# Tuning a nanobody against adenylate kinase

A tryptophan on a helix near the end of the chain is the landmark of this site on Saprospira adenylate kinase. The rest of the surface mixes tyrosines and other hydrophobic side chains with many glutamates and aspartates. All structures and binding outcomes described here were predicted by a model, and none was measured.

The target sequence: MNFKSMKTLLLLEPPYAVYSLEVEELALQEDYYYLSLSDLFMQEAGSKSALGQSLGELDAKDRYKQLMQSKLRKLPRNIKAGWLLDPDCISSLEEAQALKELLEELNHPLDAIIIGQATAENLLAEVPDYEDKETAAEEIKDYFVKLLPGILQIFPEVPQLELSEQDDWKALHKQIRKLLRGTTQEN

The starting nanobody: QVQLVESGGGLVQAGGSLRLSCAASGFTGPVWRMEWYRQAPGKEREGLAGIYVRGHGTRYADSVKGRFTISRDNAKNTVYLQMNSLKPEDTAVYYCNVITRRVGEPSEDYWGQGTQVTVSA

Predicted starting complex, target first:
């Protein structure tokens, strides 16, 4: 019998990349909980829960911790292959540090970080004409220069897997699916 | 097959409000973002607002900031445009645009048929 341990995975990608669209679909097929902070915020803000009613009164760090903690504590652990965290779960180094502390508290440390590679040139080509391209370029630069390196420094011992835009999407899907299932084999 | 169904257009007095909606279905690739455009007679089609399905939020053209709001319903692949403080200059055909994309491939645009908005003085 081949056992797979539960996995806790984090996807990172620069602004305007679309790896998250592909990864979410595959993660759900592979029996992961896919967690997006923006989806969670939308669901909670539209609810009548005590948290949903108070979201506007919390500062950003407390809002982050309460949303993530509320969701992660409720995830069933005995019927899923793991957790996969969307790139929007970390929009700052403060959020990265908060996530690290929360995952340690829950005894669910990251098993790997998946990094979607893209060039600034390719990302900027996908910015619509009605957006401010100078602002988009600065956001992309800040990701590569500040956010990504800082996140990796906060999680220095977590293995990294890089994904490339050079692959066609079918080959990319095979690569992602292999990661989600792990590398453990019965021999 | 791809289907985009726009609704909510009509005649309104200056200063009034309308809410447009666009229900989208039938895509073979993942939906990346949804947008609203408009075209007045004799003018080029102009982009007004966009919303990304995953992260990134909303974006607006300067001409409509503060007056128009884009939103969506995750469960139904429906995008909305709330238009407030309408002016005669907003008179146009309004189009829904849905963009799909896969990694390593160019984006693909899908357009609705348009809905007329007429703002009287």
């Amino acid at each position: 019998m081949n056992f797979k341990s539960m996995k806790t995975l984090l996807l990172l990608e620069p602004p305007y990349a679309v790896y998250s669209l592909e990864v979410e679909e595959l993660a759900l097929q592979e029996d992961y909980y896919y967690l997006s902070l923006s989806d969670l915020f939308m669901q909670e803000a539209g609810s009548k829960s005590a948290l949903g009613q108070s979201l506007g009164e919390l500062d950003a760090k407390d809002r982050y911790k309460q949303l993530m903690q509320s969701k992660l504590r409720k995830l069933p652990r005995n019927i899923k292959a793991g957790w996969l965290l969307d790139p929007d779960c970390i929009s700052s180094l403060e959020e990265a540090q908060a996530l690290k502390e929360l995952l340690e508290e829950l005894n669910h440390p990251l098993d790997a970080i998946i990094i979607g590679q893209a060039t600034a040139e390719n990302l900027l080509a996908e910015v619509p004409d009605y957006e401010d391209k100078e602002t988009a370029a600065e956001e992309i630069k800040d990701y590569f220069v500040k956010l990504l390196p800082g996140i990796l420094q906060i999680f220095p011992e977590v293995p990294q897997l890089e994904l490339s835009e050079q692959d066609d999407w079918k080959a990319l899907h095979k690569q992602i699916r292999k990661l989600l299932r792990g590398t453990t084999q019965e021999n | 097959q791809v289907q985009l169904v726009e609704s909510g257009g009509g005649l309104v007095q200056a200063g009034g409000s309308l809410r447009l909606s666009c229900a989208a279905s039938g895509f073979t690739g993942p939906v990346w973002r949804m947008e609203w455009y408009r075209q007045a007679p004799g003018k080029e089609r102009e982009g007004l607002a966009g919303i990304y399905v995953r992260g990134h939020g909303t974006r607006y053209a300067d001409s409509v900031k503060g007056r128009f709001t884009i939103s969506r319903d995750n469960a139904k692949n429906t995008v909305y445009l709330q238009m407030n403080s309408l002016k005669p200059e907003d008179t146009a055909v309004y189009y829904c645009n849905v963009i799909t994309r896969r990694v390593g491939e160019p984006s693909e645009d899908y357009w609705g048929q348009g809905t007329q908005v007429t703002v009287s003085a």

Residues are numbered sequentially along each chain, without an antibody numbering scheme. At the start, the nanobody's CDR3 loop reached target V18, Y19, E22 and that tryptophan, W169. CDR1 lay against target Y16, L21 and Y130, while CDR2 met target E24, D39 and E131. Each mutant carried three mutations in the nanobody and was compared with the parent sequence, the best design up to that point.

1. The first mutant combined A49F, R102I and V103T. Framework residue A49 had grazed target Y130. In CDR3, R102 had paired with target E22 and leaned on W169, while V103 sat among target V18, Y19 and L172. Predicted affinity fell sharply, and the model could not place the nanobody with confidence. Disturbing both CDR3 contacts may have been responsible.

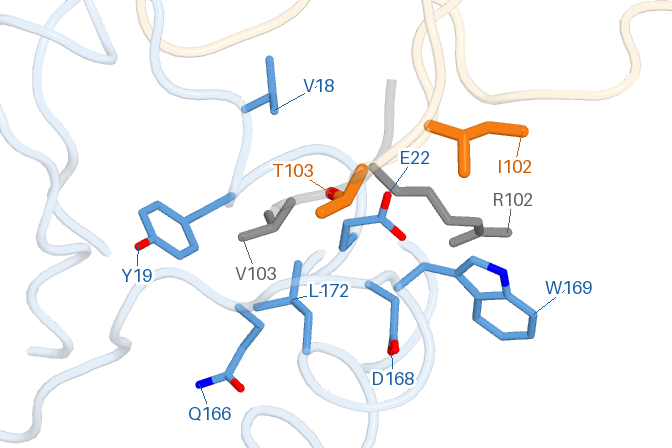
V103T and R102I beside target Y19, E22, W169 and L172, with old side chains in gray, new ones in orange and target residues in blue. Throughout, dashed lines are the polar contacts of just the one model drawn; the discussion ignores those that don't recur across predictions.

2. R102N, V103S and G104I changed the same CDR3 pair along with a glycine that had brushed target E165. This mutant scored far below the parent sequence, with no reliable binding mode. Short polar side chains were probably poor cover for the target's hydrophobic patch.

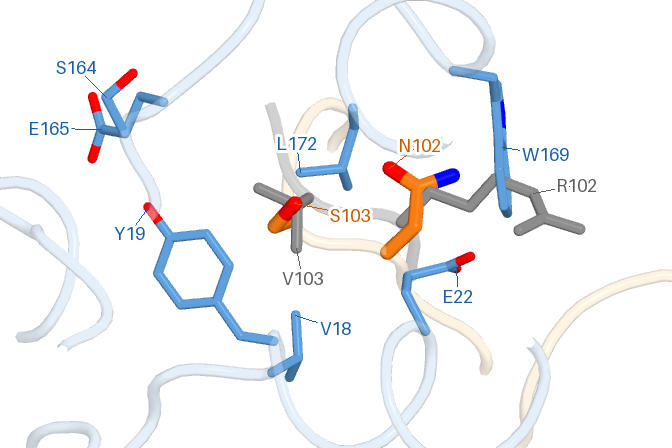
V103S and R102N with target V18, Y19, E22 and W169.

3. Next came P30E, G47N and R101Y. P30 in CDR1 had rested on target L21, framework G47 had skimmed target Y130, and R101 in CDR3 had touched target V18 and formed a salt bridge with E126. The predicted loss was large and the complex uncertain. An extra glutamate near an acidic surface was one plausible cause.

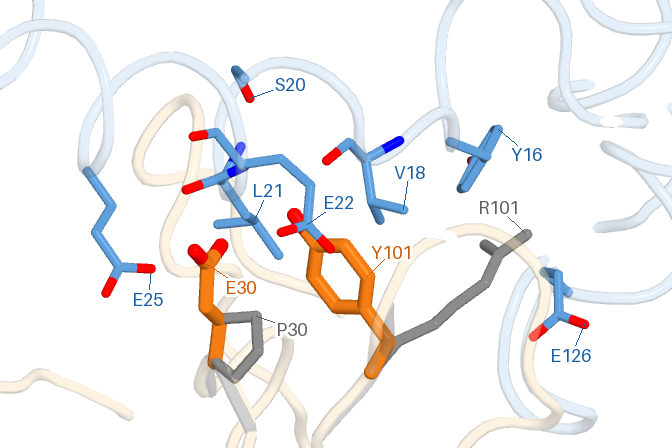
R101Y and P30E, overlaid on the parent's pose, near target V18, L21, E22 and E126.

4. A49W, Y52M and R102M touched three regions. A49 had bordered target Y130, R102 had engaged target E22 and W169, and Y52 in CDR2 had lain against target Y16 while hydrogen bonding to E131. The mutant badly underperformed in silico and found no convincing fit. Methionine could replace neither the hydrogen bond nor the salt bridge, which may have contributed.

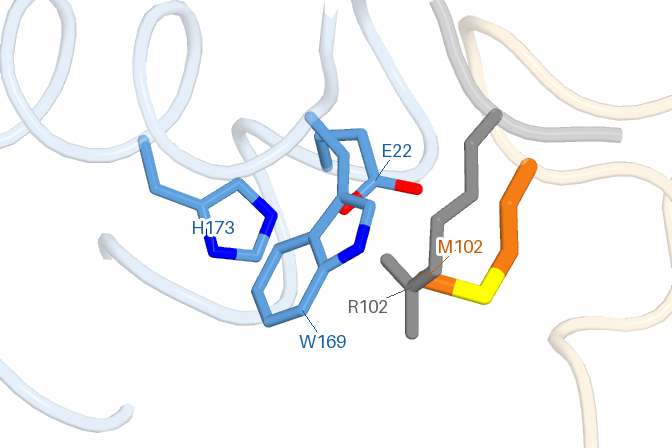
R102M next to target E22, W169 and H173.

5. This mutant carried R54S, R101K and G104F. R54 in CDR2 had formed salt bridges with target E24 and D39, R101 had met target V18 and E126, and G104 had hardly reached target E165. Computed binding went up, and the mutant became the parent sequence. S54 hydrogen bonded to target S20, K101 kept only target V18, and F104 spread over target E165, Q166, D168 and L172. The added packing may have outweighed the lost salt bridges, though no mutation was tested alone.

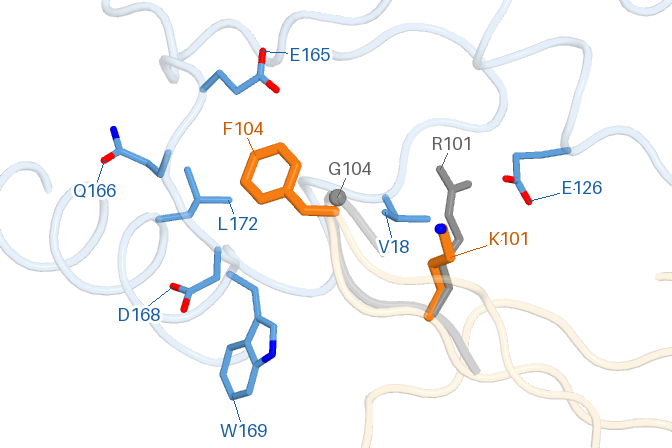
R101K and G104F with target V18, E126, E165, Q166, D168 and L172.

6. A49I, Y52K and V103L replaced the alanine near target Y130, the tyrosine on target Y16 and E131, and the valine in the target's V18, Y19 and L172 patch. Predicted affinity dropped steeply, leaving no trustworthy complex. Losing the aromatic ring or adding bulk at the other two positions could have been the cause.

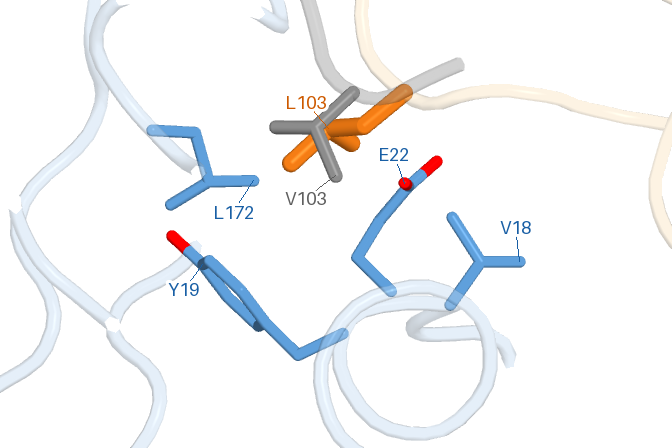
V103L among target V18, Y19, E22 and L172.

7. V31L, L48W and S54L followed. V31 in CDR1 and framework L48 had made glancing contact with target L21 and Y130, respectively, and S54 had bonded to target S20. The mutant scored far below its parent and could not be positioned reliably. Leucine could not make the serine's side-chain hydrogen bond, and tryptophan may have crowded the framework.

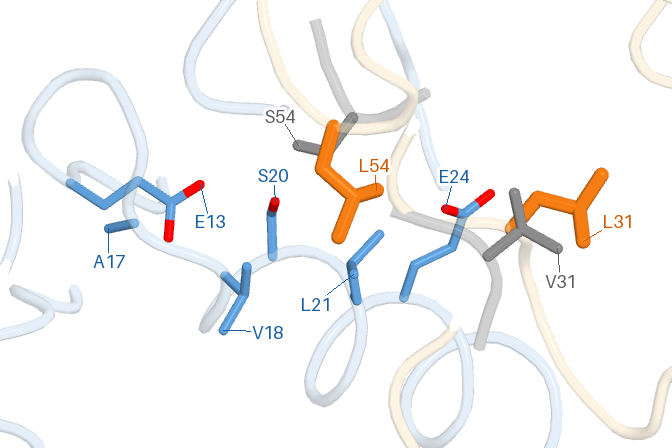
S54L and V31L, superimposed on the parent's pose, near target S20, L21 and E24.

8. Y52R, S54T and F104K altered the tyrosine on target Y16 and E131, the serine at target S20, and the phenylalanine reaching target L172. Computed binding went down. R52 formed a salt bridge with target E131 but left Y16, T54 kept its hydrogen bond, and K104 lay on target D167 and D168. The nanobody's V103 also lost target Y19. Complementary charge apparently did not repay the missing hydrophobic contact.

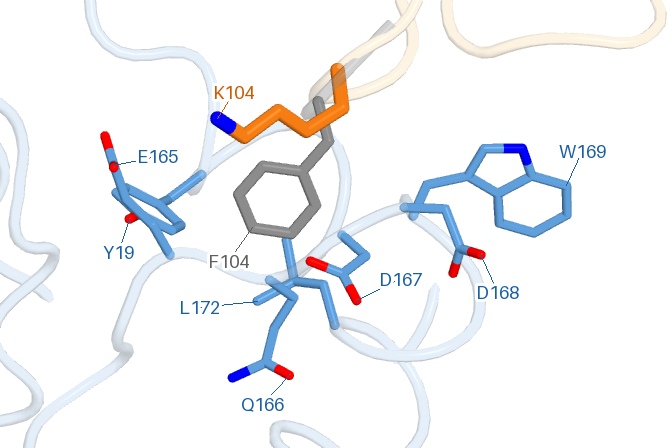
F104K beside target E165, Q166, D167, D168 and L172.

9. P30V, G55N and S107T put one mutation in each CDR. P30 had rested on target L21, G55 had skirted target S38 and D88, and S107 had just reached target E126. A large predicted loss followed, with no dependable placement. Those light original contacts did not explain its size.

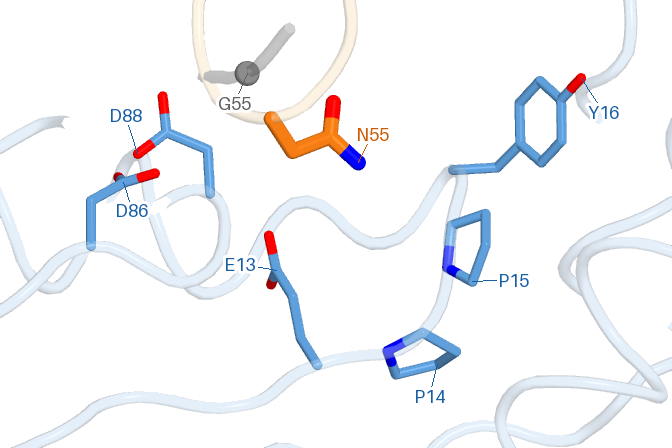
G55N, laid over the parent's pose, near target P15, Y16, D86 and D88.

10. Y52F, V103L and F104M changed the residues contacting target Y16 and E131, the V18 and Y19 patch, and the stretch from E165 to L172. The mutant underperformed in silico. F52 kept target Y16 but had no hydroxyl for E131, L103 stayed in the patch with less contact to target E22, and M104 no longer reached target L172. Several small losses probably added up.

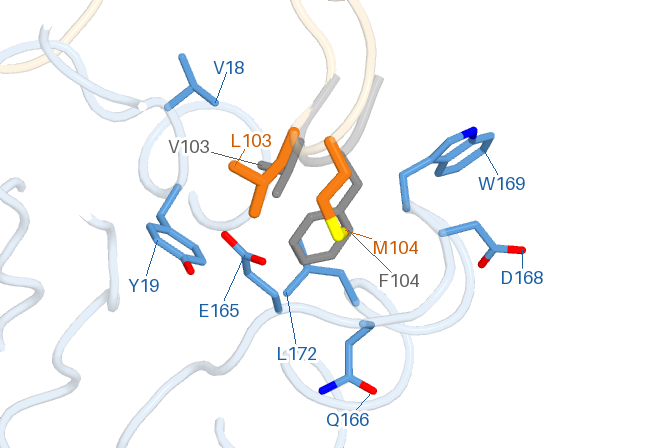
V103L and F104M with target V18, Y19, E165, Q166 and L172.

11. V53I, R102A and F104G came next. V53 in CDR2 had grazed target L21, R102 had paired with target E22 and E25 while lying on W169, and F104 had covered target E165 and its neighbors. Predicted affinity fell a long way. I53 had no stable contact, and A102 and G104 only brushed the target. The nanobody's V103 also slipped off target V18 and Y19, and its E105 lost a hydrogen bond to target W169, suggesting that the whole loop had loosened.

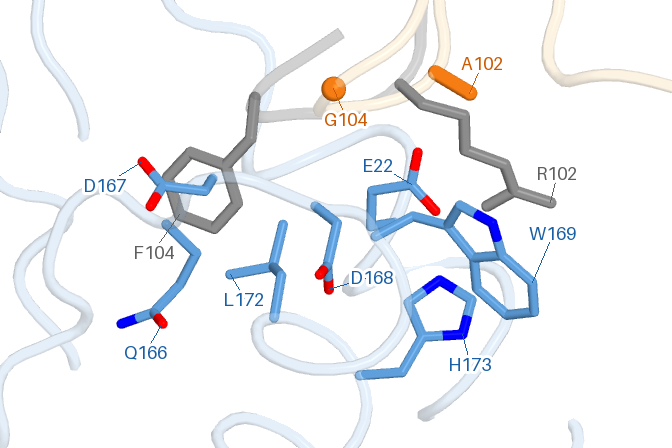
F104G and R102A near target E22, D167, W169 and L172.

12. S54R, I99V and R102Y replaced the serine bonded to target S20, a CDR3 isoleucine without a steady partner, and the arginine on target E22, E25 and W169. This mutant outperformed the parent sequence in silico and took its place. The restored R54 formed salt bridges with target E24, D39 and D86 and a hydrogen bond with S36. Y102 lay against target E22 and W169, while V99 stayed out of contact. The nanobody's K101 and S107 picked up target E126, though V103 packed less on target E22 and E105 lost its bond to target W169. An arginine in an acidic cluster and a ring beside tryptophan were both plausible contributors.

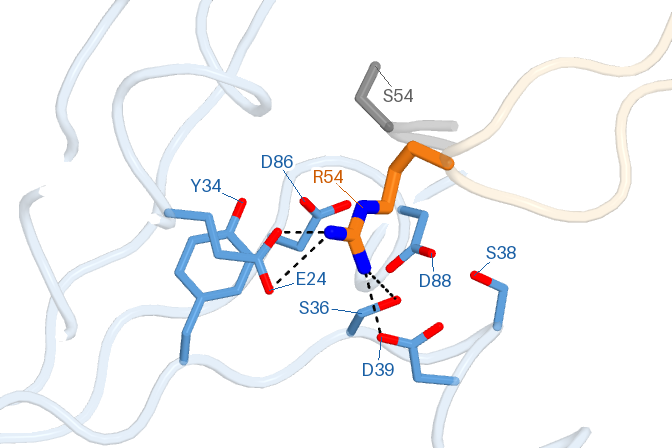
S54R among target E24, S36, D39 and D86.

13. P30R, A49W and Y102V changed the proline on target L21, the alanine near target Y130 and the new tyrosine on target E22 and W169. Computed binding plunged, and no clear binding mode emerged. Valine may have been too short to cover the target's tryptophan, and bulk at nanobody position 49 was again a suspect.

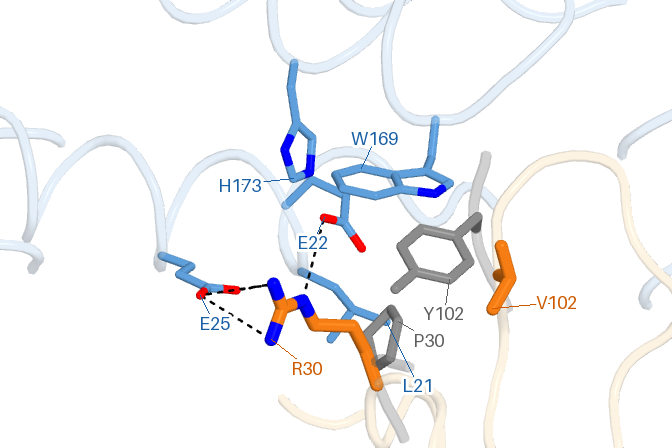
P30R and Y102V with target L21, E22, E25 and W169.

14. This mutant combined V31L, G55S and V103P. V31 had skimmed target L21, the G55 backbone had bonded to target S38, and V103 had filled the hydrophobic patch while its backbone bonded to target E22. Predicted affinity was essentially unchanged, so the parent sequence stayed. L31 and S55 behaved like their predecessors. P103 kept the packing but, lacking an amide hydrogen, lost the backbone bond. The nanobody's F104 shifted from target Q166 and L172 to S164, and a new salt bridge from K101 to target E126 may have offset the losses.

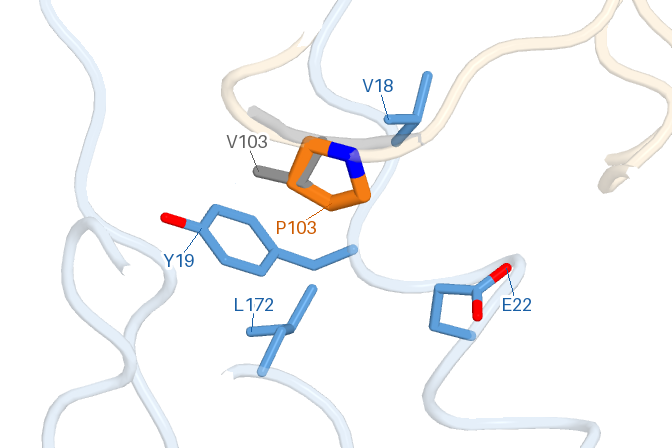
V103P against target V18, Y19, E22 and L172.

15. A49G, G50S and G55S exchanged small residues. A49 had bordered target Y130, and the backbones of G50 and G55 in CDR2 had bonded to target Y130 and S38. The mutant scored about level with its parent and was not kept. The G49 backbone now bonded to target Y130, S55 retained target S38, and S50 touched target Y130 and bonded to E131. The nanobody's R59 lost its salt bridge to that glutamate, so the exchanges may have cancelled out.

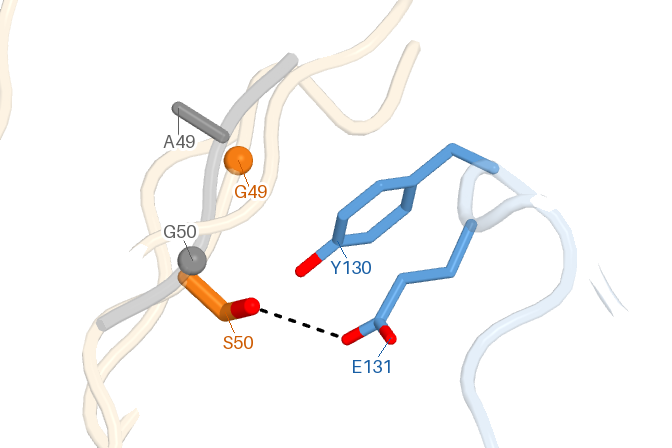
G50S and A49G beside target Y130 and E131.

16. V99I, Y102R and F104G returned three CDR3 positions to their starting residues. V99 had lacked a steady contact, Y102 had lain on target E22 and W169, and F104 had touched target Y19, E165, Q166 and L172. The result was a predicted loss. R102 regained its salt bridge to target E22 and kept W169, and K101 paired with target E126, but neither I99 nor G104 held the target. The two rings together seemed to be worth more than those salt bridges.

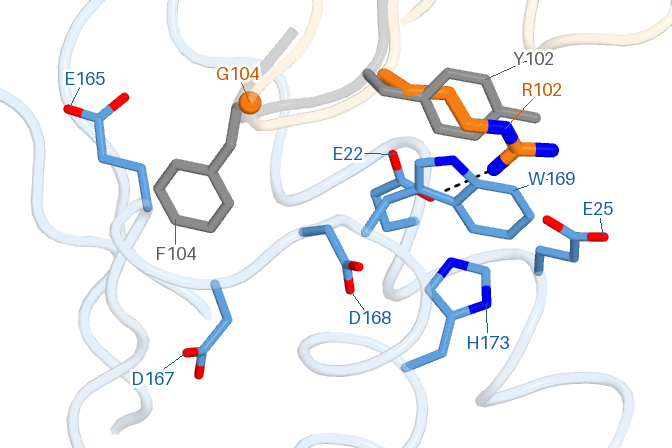
Y102R and F104G near target E22, E165, D168 and W169.

17. P30V, G55S and F104G replaced the proline on target L21, the glycine bonded to target S38 and the phenylalanine by target Y19 and L172. Computed binding held roughly steady, and the parent sequence was retained. V30 and G104 made only faint contacts, while S55 kept the backbone bond. The nanobody's V103 picked up target E165, and its K101 paired with target E126. The phenylalanine thus appeared dispensable here, with Y102 still present.

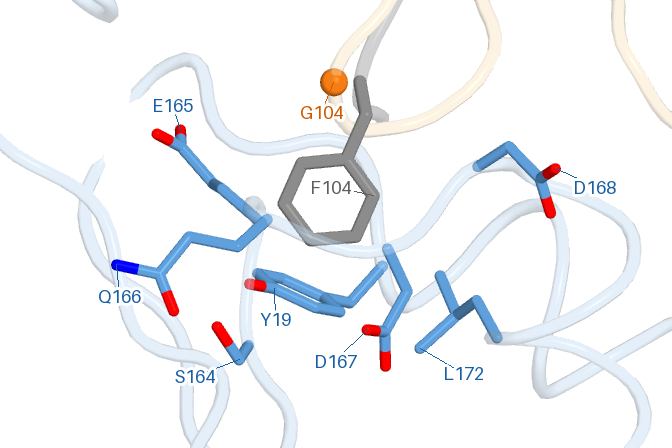
F104G with target Y19, E165, Q166 and L172.

18. Y52R, V103I and E105R altered the tyrosine on target Y16 and E131, the valine in the hydrophobic patch, and a CDR3 glutamate at the edge of target D168 and W169. The mutant scored far below the parent sequence, and its placement was uncertain. Losing the ring at position 52 and enlarging position 103 were likely causes, although the charge reversal could also have mattered.

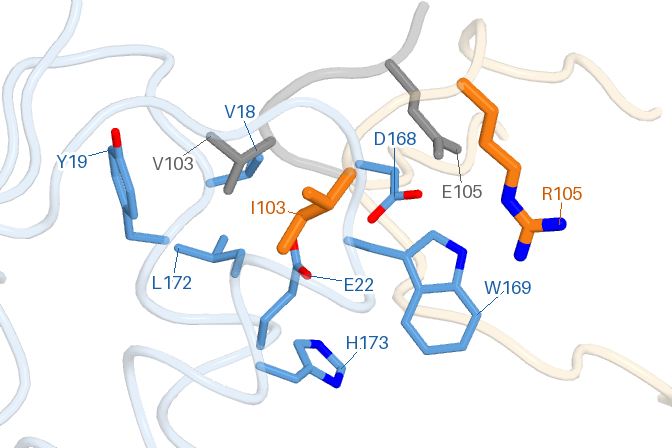
V103I and E105R, overlaid on the parent's pose, near target V18, Y19, D168, W169 and L172.

The best design was mutant 12, which scored far above the starting nanobody in predicted binding. It carried R101K and G104F from mutant 5, plus I99V and R102Y, with position 54 back at its original arginine.

The final sequence: QVQLVESGGGLVQAGGSLRLSCAASGFTGPVWRMEWYRQAPGKEREGLAGIYVRGHGTRYADSVKGRFTISRDNAKNTVYLQMNSLKPEDTAVYYCNVVTKYVFEPSEDYWGQGTQVTVSA

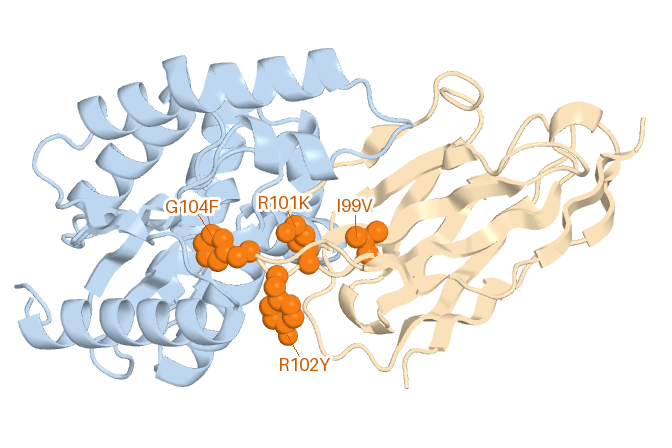
The final complex, with the target in pale blue, the nanobody in pale orange and side chains that differ from the start as orange spheres.

What did this target want from a binder? Because mutations came in groups, each preference is an inference. In CDR3, the predictions favored a compact hydrophobic residue at 103 against target V18, Y19 and L172. Valine served and proline was tolerated, whereas larger or polar replacements appeared only in predicted losses. Position 102 suited a large side chain with a flat face for target W169 and E22, either arginine or, perhaps better, tyrosine. Phenylalanine at 104 added packing but was not essential, and lysine at 101 covered target V18 and E126.

In CDR2, the predictions favored tyrosine at 52, with its ring on target Y16 and its hydroxyl on target E131. Every mutant that replaced it underperformed in silico. Arginine at 54 matched the target's E24, D39 and D86 cluster, although serine also appeared in a predicted gain. The nanobody's W32, R33, E35 and R59 contacted the target in both the starting and final models but were never varied.

The predictions argued against bulk at framework position 49, aliphatic or short side chains at 102, and trading interface rings for positive charges. Acidic as this site was, the best modelled binder paired its salt bridges with close hydrophobic and aromatic packing.